Mutating an antibody against the Tol-Pal protein YbgF

The target is bacterial YbgF, or possibly one domain of it: MTGDANTDYNAAIALVKDASRQDDAMVAFQNFVKKYPDSTYQPNANYWLGQLNYNKGKKDDAAFYFASVGEELPEIAKSA

The starting antibody Fv is: VH: QITLKESGPTLVKPTQTLTLTCTVSGFSLTSYDVHWIRQPPGKALEWLGVIIYFGFKRYNAAFMSRLTITKDNSKNQVVLTMNNMDPVDTATYYCARTDELERYFDYWGQGTLVTVSS VL: DIQMTQSPSSLSASVGDRVTITCKASQDIGDMLAWYQQKPGKAPKLLIYDASNRYTGVPDRFSGSGYGTDFTFTISSLQPEDIATYFCQQSNIFPFTFGQGTKLEIK

Predicted structure:
């Protein structure tokens, strides 16, 4: 991890593309989403975590991450 | 055998709502994401948004106040709805599928030209 | 948003020529870049993915290279059927963005 979101995201992507490094990719993206909570890469990182969990048969975890990719406009919730 | 086809009106008036349907064949909407992309005449392609195979959606911020993407997995249909159309929204509208890793669009519909004019 | 800038915007060359088109990203996108061919009135057709990999069925004369911000697309020996507009696309971050295209004509 380099302290730069763009560099760390691209390094994690390289791990995803390596079939022998899928567990490393999972760890890299888990670390990424914690380290960079305000990064514009958050939706993309959550998509990769969703896909990685789905491929391991962890469908509930996958659904959790894919929900974090989705976007809802704030409505009444901001008034409560 | 993998196909996507856009259908809907080719002419709409300003302020009207556009509804386009993408009908897919040869793959399951429960396994692949589908995107909407448009191309104004003579200009670059613009990404509008995606519906992820689990049903979650993400929109381009430039359009998200007036854009809705939905799907019906059993009918093999993905629907784009865009409110408050303006002449600048005149474009060819495509639906397209990505590979499993969300990197590139391997299959595109033929596109449908939508003209927004009085 | 990541801006993708292509050069040149148009290009005229002879059959057999080597053609080079460039694409520059406004920030580091790693290798997450694709190249497409689009003929008039038709949908884009994927040629190159991950900056340098030819898609299935794409002839060897098409190639790509680059990493980070600067990318190159090459046709090693131009053929008559290569008349088209070519453009790049990044998939590094939402929203996905496209270059404005390079119109290729044959003399």
């Amino acid at each position: 991890m380099t302290g730069d979101a763009n560099t760390d995201y691209n390094a994690a992507i390289a791990l995803v593309k390596d079939a022998s490094r899928q567990d490393d990719a999972m760890v890299a993206f888990q670390n990424f989403v914690k380290k960079y909570p305000d990064s514009t890469y958050q939706p993309n990182a959550n998509y990769w975590l969703g896909q990685l969990n789905y491929n391991k048969g962890k469908k509930d975890d996958a659904a959790f991450y894919f929900a974090s990719v989705g976007e809802e406009l704030p409505e009444i919730a901001k008034s409560a | 055998q993998i196909t996507l086809k856009e259908s809907g009106p080719t002419l709409v008036k300003p302020t009207q709502t556009l509804t386009l349907t993408c009908t897919v064949s040869g793959f399951s909407l429960t396994s692949y994401d589908v995107h909407w992309i448009r191309q104004p005449p003579g200009k670059a392609l613009e990404w509008l948004g995606v519906i992820i195979y689990f049903g979650f959606k993400r929109y381009n911020a430039a359009f998200m106040s007036r854009l809705t993407i939905t799907k019906d997995n059993s009918k093999n249909q993905v629907v784009l709805t865009m409110n408050n159309m303006d002449p600048v929204d005149t474009a060819t509208y495509y639906c397209a599928r990505t590979d499993e890793l969300e990197r590139y669009f391997d299959y595109w519909g033929q596109g449908t030209l939508v003209t927004v004019s009085s | 948003d990541i801006q993708m800038t292509q050069s040149p915007s148009s290009l005229s060359a002879s059959v057999g020529d080597r053609v080079t088109i460039t694409c520059k990203a406004s920030q580091d996108i790693g290798d997450m870049l694709a190249w497409y061919q689009q003929k008039p009135g038709k949908a884009p057709k994927l040629l190159i993915y991950d900056a340098s990999n030819r898609y299935t069925g794409v002839p060897d004369r098409f190639s790509g290279s680059g990493y980070g911000t600067d990318f190159t697309f090459t046709i090693s020996s131009l053929q008559p059927e290569d008349i088209a507009t070519y453009f790049c696309q990044q998939s590094n971050i939402f929203p996905f963005t496209f270059g404005q295209g390079t119109k290729l004509e044959i003399k």

Antibody residues carry HC or LC for heavy or light chain, and all other residues belong to the target. Numbering runs sequentially along each chain. The structures and outcomes are computed rather than measured, so read every effect on binding as a prediction.

The site is mostly helical. HC CDR2 covers a hydrophobic patch around Y47, F66 and V69 and reaches E71 in a loop, while the LC loops meet Y9, N10, K17, Y41, P43 and N44. Each variant is made from, and compared with, the best design so far, called the parent sequence.

Q: Is a variant with HC I52L, HC E100D and LC F96V predicted to gain or lose affinity?

A: It is expected to lose a great deal. In the parent sequence, HC I52 rests against Y47, F66 and V69, while the other two residues only graze the target. Leucine's different branching may spoil that fit, but the variant has no reliable modeled pose, and no single mutation can be blamed.

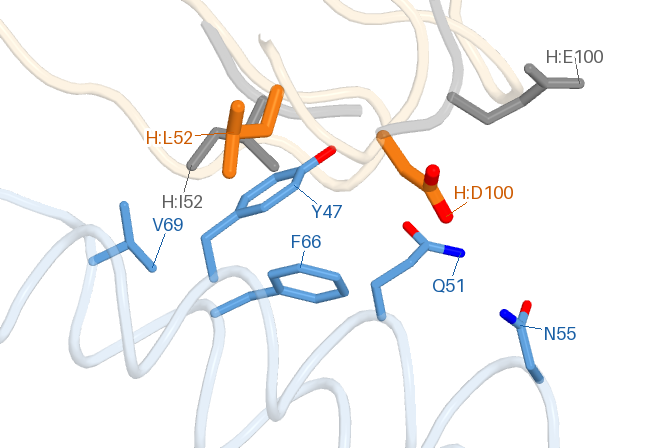
HC I52L and HC E100D overlaid on the parent pose near Y47, Q51 and F66, with old side chains gray, new ones orange and target residues blue. These views use one predicted model apiece and draw its polar contacts as dashes; only those that persist from model to model count as bonds in the text.

Q: Is predicted binding worse or better with LC F94Y?

A: Far worse in this parent sequence, by prediction. LC F94 lies against P43 and N44, and its backbone hydrogen bonds to N44. Tyrosine adds only a hydroxyl, yet the variant cannot be placed with confidence, so contacts do not explain the drop.

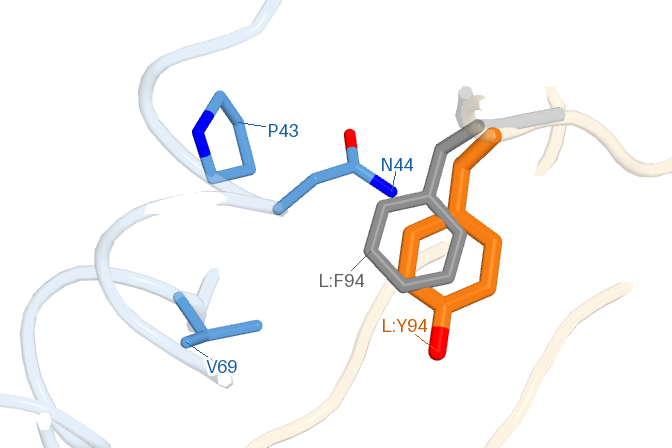
LC F94Y overlaid on the parent pose beside P43, N44 and V69.

Q: Quick check on HC F56Y: gain, loss, or wash?

A: A large predicted loss. HC F56 makes nonpolar contact with F66 and A67. A hydroxyl could be costly to bury there, although the variant's pose is too uncertain to confirm this.

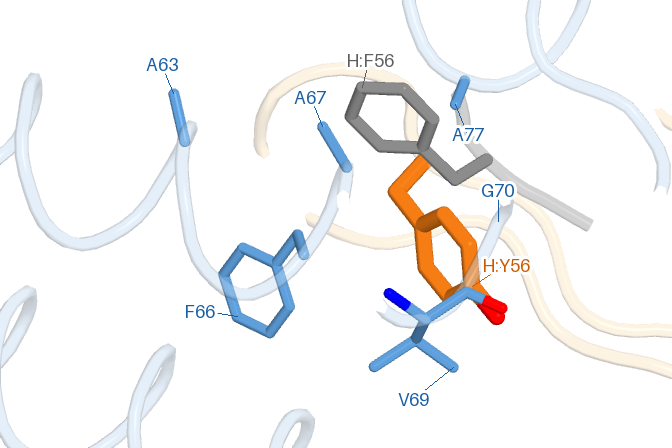
HC F56Y near F66, A67 and V69.

Q: Is a variant with HC F56K, HC R58K and HC L101F expected to gain or lose affinity?

A: It is predicted to lose sharply. In the parent sequence, HC L101 touches W48, and HC R58 forms a salt bridge with E71 and a hydrogen bond to the V69 backbone. No dependable pose emerges for the variant. Lysine may be a poor substitute both for arginine's forked tip and for the HC F56 ring on F66.

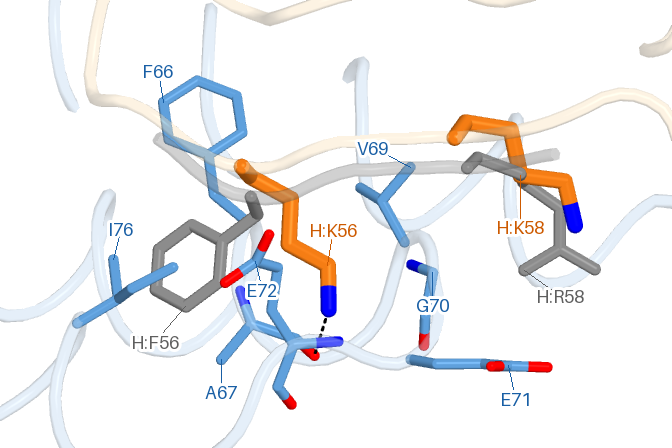
HC F56K and HC R58K near F66, V69 and E71.

Q: Is modeled binding worse or better with HC I52R, HC L101I and LC F94W?

A: Predicted to be far worse. A long, charged side chain replaces HC I52 at the hydrophobic patch, and a larger ring replaces LC F94 beside P43 and N44. Either could disrupt packing, but the new contacts are uncertain, including any between HC I101 and W48.

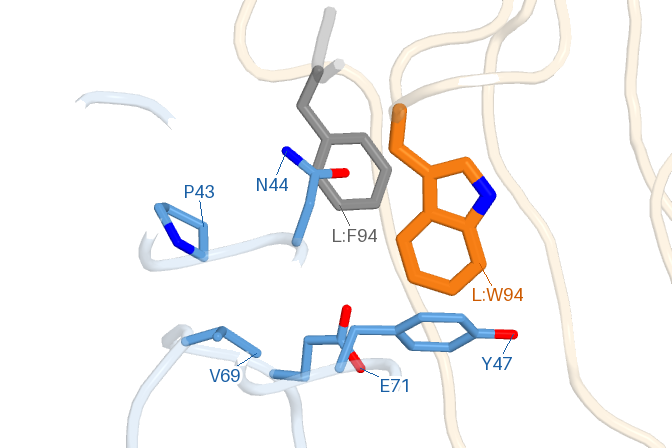
LC F94W near P43, N44 and Y47.

Q: LC D28L: gain, loss, or wash?

A: A predicted loss. LC D28 hydrogen bonds to N10 through its side chain and to N6 through its backbone. Leucine keeps the backbone bond and leans on N6, but the N10 bond disappears and the pose shifts. These asparagines seem to prefer a polar partner.

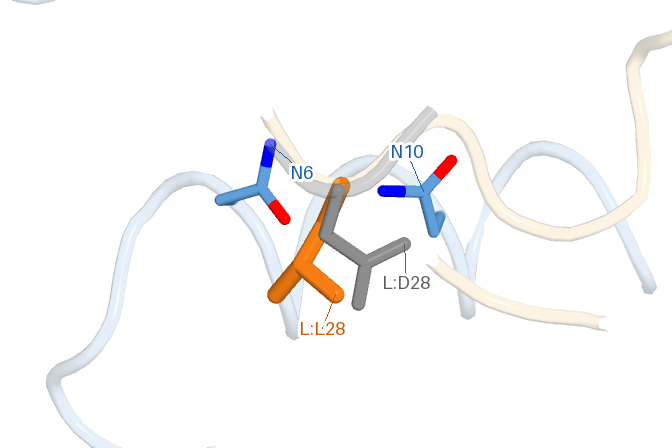
LC D28L beside N6 and N10.

Q: Is a variant with HC Y53G, HC L101I and LC F94L predicted to gain or lose affinity?

A: It is expected to lose heavily. Glycine removes the HC Y53 side chain, which bonds to Q51 and touches F66, while leucine takes away the LC ring on P43 and N44. Lost packing is a plausible cause, but the modeled complex is unreliable and the mutations cannot be separated.

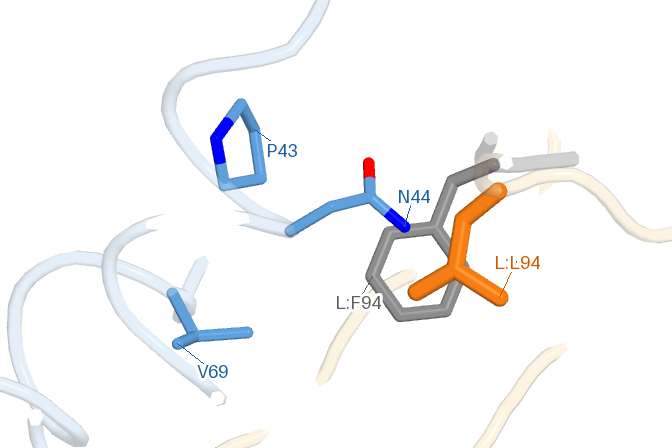
LC F94L overlaid on the parent pose near P43, N44 and V69.

Q: Is predicted binding worse or better with HC R103Q?

A: Better, by prediction. HC R103 holds a positive charge close to the positive K17. Neutral glutamine instead hydrogen bonds to Y47 and nestles against Y47 and W48. Relief of repulsion and the new contacts probably outweigh the packing lost between HC I52 and V69 and between HC E102 and Y47. This variant becomes the parent sequence.

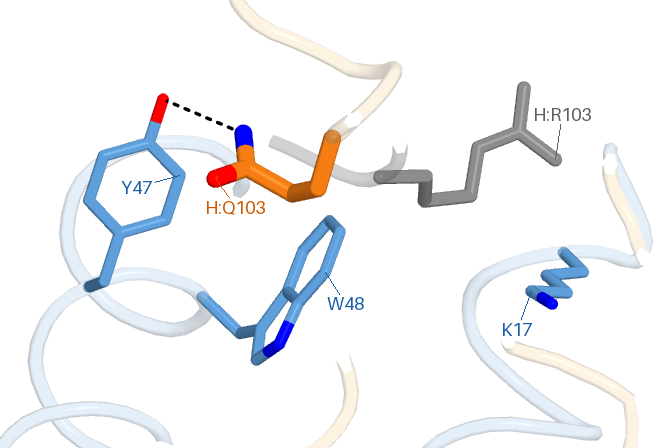
HC R103Q with K17, Y47 and W48.

Q: Quick check on HC F54Y, HC R58K and LC F94N: gain, loss, or wash?

A: A large predicted loss. HC K58 still touches V69 but gives up the hydrogen bond to it, the E71 salt bridge and contact with P43. LC N94 keeps only its backbone bond to N44, and HC Y54 trades A63 for A77. The thinner contact around P43 and E71 may matter most, though this variant cannot isolate it.

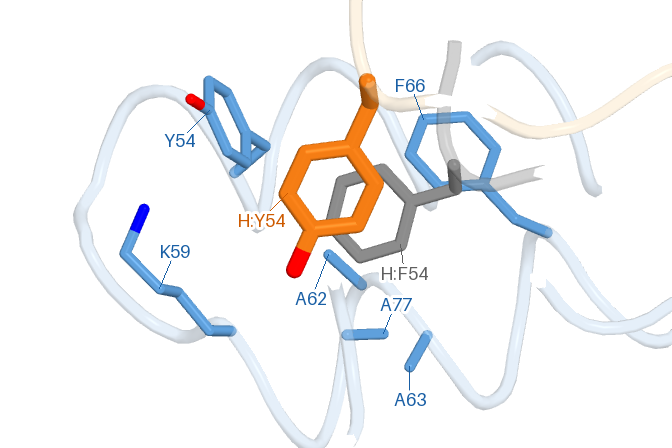
HC F54Y near target residues Y54, A63, F66 and A77.

Q: Is a variant with HC E100R, HC L101I and LC N92G expected to gain or lose affinity?

A: It is predicted to lose. HC R100 adds packing against Q51 and target Y54, and HC I101 remains peripheral. LC G92 keeps the backbone bond to Y9 and adds one to N44, but loses asparagine's bonds to N10 and Y41 and its packing against Y9. The backbone bond from LC D28 to N10 also goes. These polar losses may outweigh the gains.

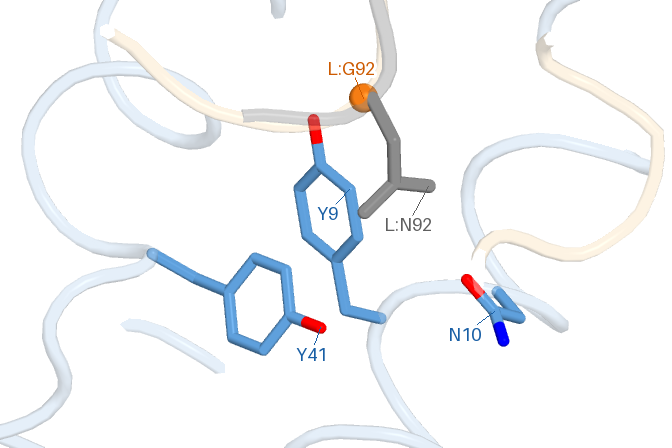
LC N92G with Y9, N10 and Y41.

Q: Is modeled binding worse or better with HC F54W?

A: Predicted to be worse. Tryptophan still meets target Y54 and F66 but loses A63. Elsewhere, HC M64 leaves E71 and HC Q103 stops packing against Y47, which suggests that the bigger ring unsettles the wider fit.

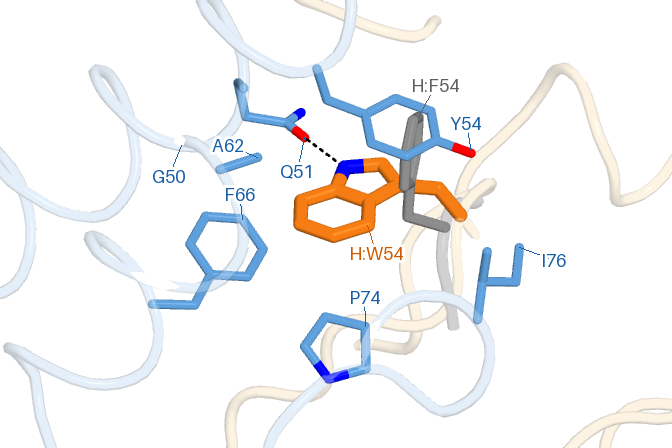
HC F54W near target Y54, A62 and F66, with the parent antibody overlaid on the new pose.

Q: LC F94Y, now alongside HC Q103: gain, loss, or wash?

A: A predicted gain. Tyrosine preserves the contacts with P43 and N44 and also reaches V69, which may account for the benefit. The same mutation fares far worse alongside HC R103, so its value appears to depend on the rest of the interface. It joins the parent sequence.

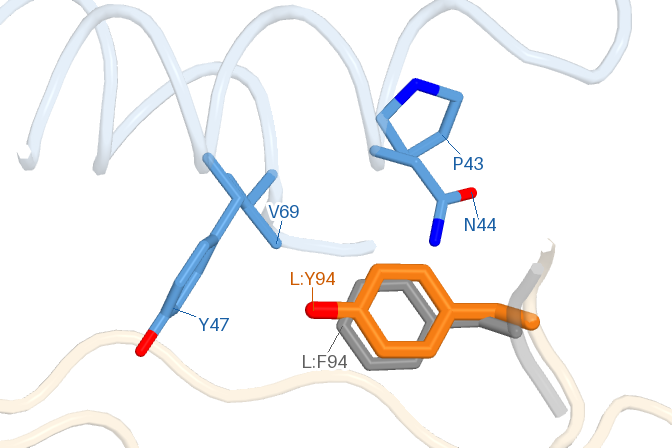
LC F94Y with P43, N44, Y47 and V69.

Q: Is a variant with HC Y53K, HC Y59F and LC D31S predicted to gain or lose affinity?

A: It is expected to gain. HC K53 keeps a hydrogen bond to Q51, adds one to Y47, and still lies against target Y54 and F66. Where HC Y59 only brushes E71, phenylalanine makes a backbone bond to it and touches L73. LC S31 loses the salt bridge to K17, but HC E102 forms one. HC T30 also gains a backbone bond to target Y54, and HC F54 reaches K59. The credit cannot be divided, and all three mutations enter the parent sequence.

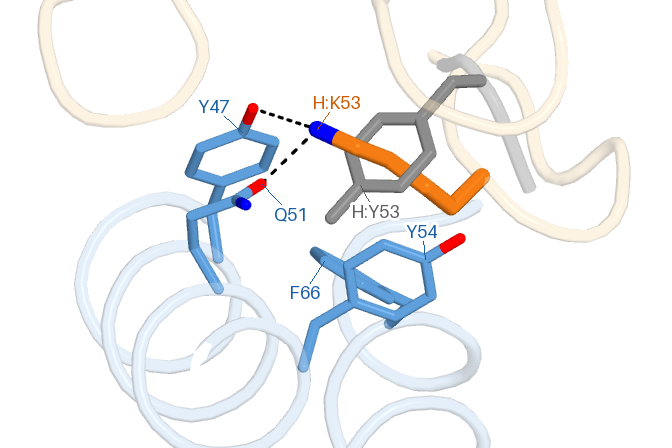
HC Y53K with target Y47, Q51, Y54 and F66.

Q: Is predicted binding worse or better with LC Y94G?

A: Far worse, by prediction. Glycine loses the packing against P43, N44 and V69, along with the backbone bond to N44. HC contacts with Y47 and V69 also thin out, despite new contacts elsewhere, such as LC S31 with K17. The ring probably helps seat both chains.

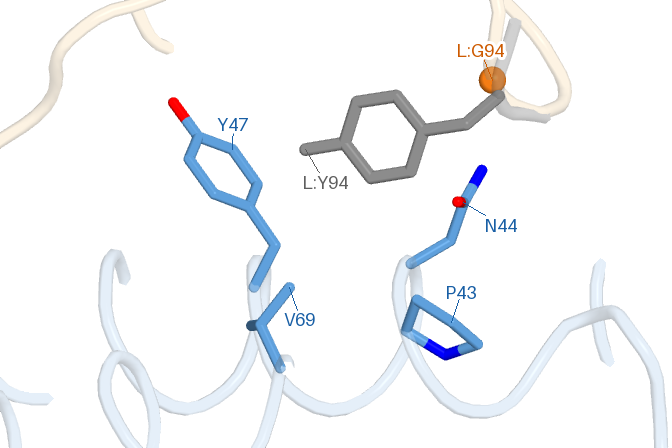
LC Y94G near P43, N44, Y47 and V69.

Q: Quick check on HC I52N, HC K53P and HC E100D: gain, loss, or wash?

A: A large predicted loss. HC N52 retreats from the hydrophobic patch to a faint contact with F66, and HC P53 holds none of lysine's contacts steadily. HC D100 gains a backbone bond to Q51, but HC K57 loses its backbone pairing with E71. A polar residue on the patch and a proline restricting the loop could both contribute.

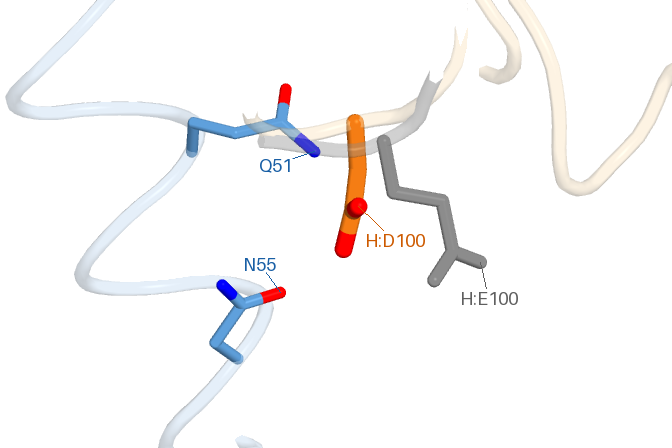
HC E100D beside Q51 and N55.

The best design overall carries HC Y53K, HC Y59F, HC R103Q, LC D31S and LC F94Y, and is predicted to bind far better than the start, with a confidently modeled interface.

Its sequence is: VH: QITLKESGPTLVKPTQTLTLTCTVSGFSLTSYDVHWIRQPPGKALEWLGVIIKFGFKRFNAAFMSRLTITKDNSKNQVVLTMNNMDPVDTATYYCARTDELEQYFDYWGQGTLVTVSS VL: DIQMTQSPSSLSASVGDRVTITCKASQDIGSMLAWYQQKPGKAPKLLIYDASNRYTGVPDRFSGSGYGTDFTFTISSLQPEDIATYFCQQSNIYPFTFGQGTKLEIK

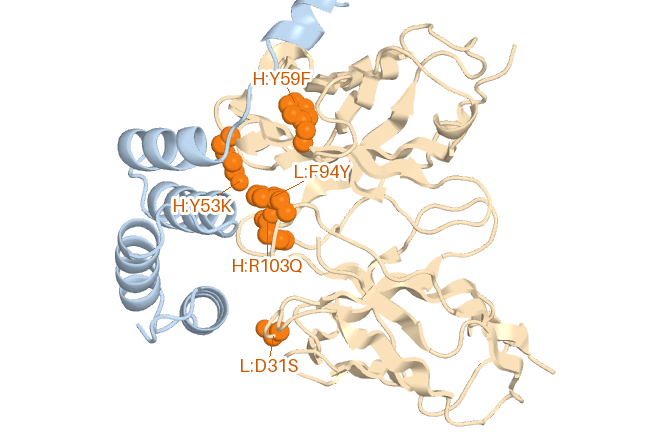
The final complex, with the target pale blue, the antibody pale orange and side chains that differ from the start as orange spheres.

What does YbgF want from a binder? The predictions favor nonpolar cover around F66, supplied by HC I52, HC F54 and HC F56, and an aromatic ring at LC position 94 against P43 and N44, with tyrosine preferred once HC Q103 is present. That neutral glutamine suits Y47 and W48, while nearby K17 pairs with the acidic HC E102 and LC D50.

Around this core, the favored design has HC R58 on E71, LC D28 and LC N92 bonding to N10, and HC K53 reaching Y47 and Q51, although only LC D28 among these is tested alone. The predictions argue against a positive charge beside K17, a larger ring at HC position 54, a hydroxyl on HC F56, a nonpolar replacement for LC D28, and removing the ring at LC position 94.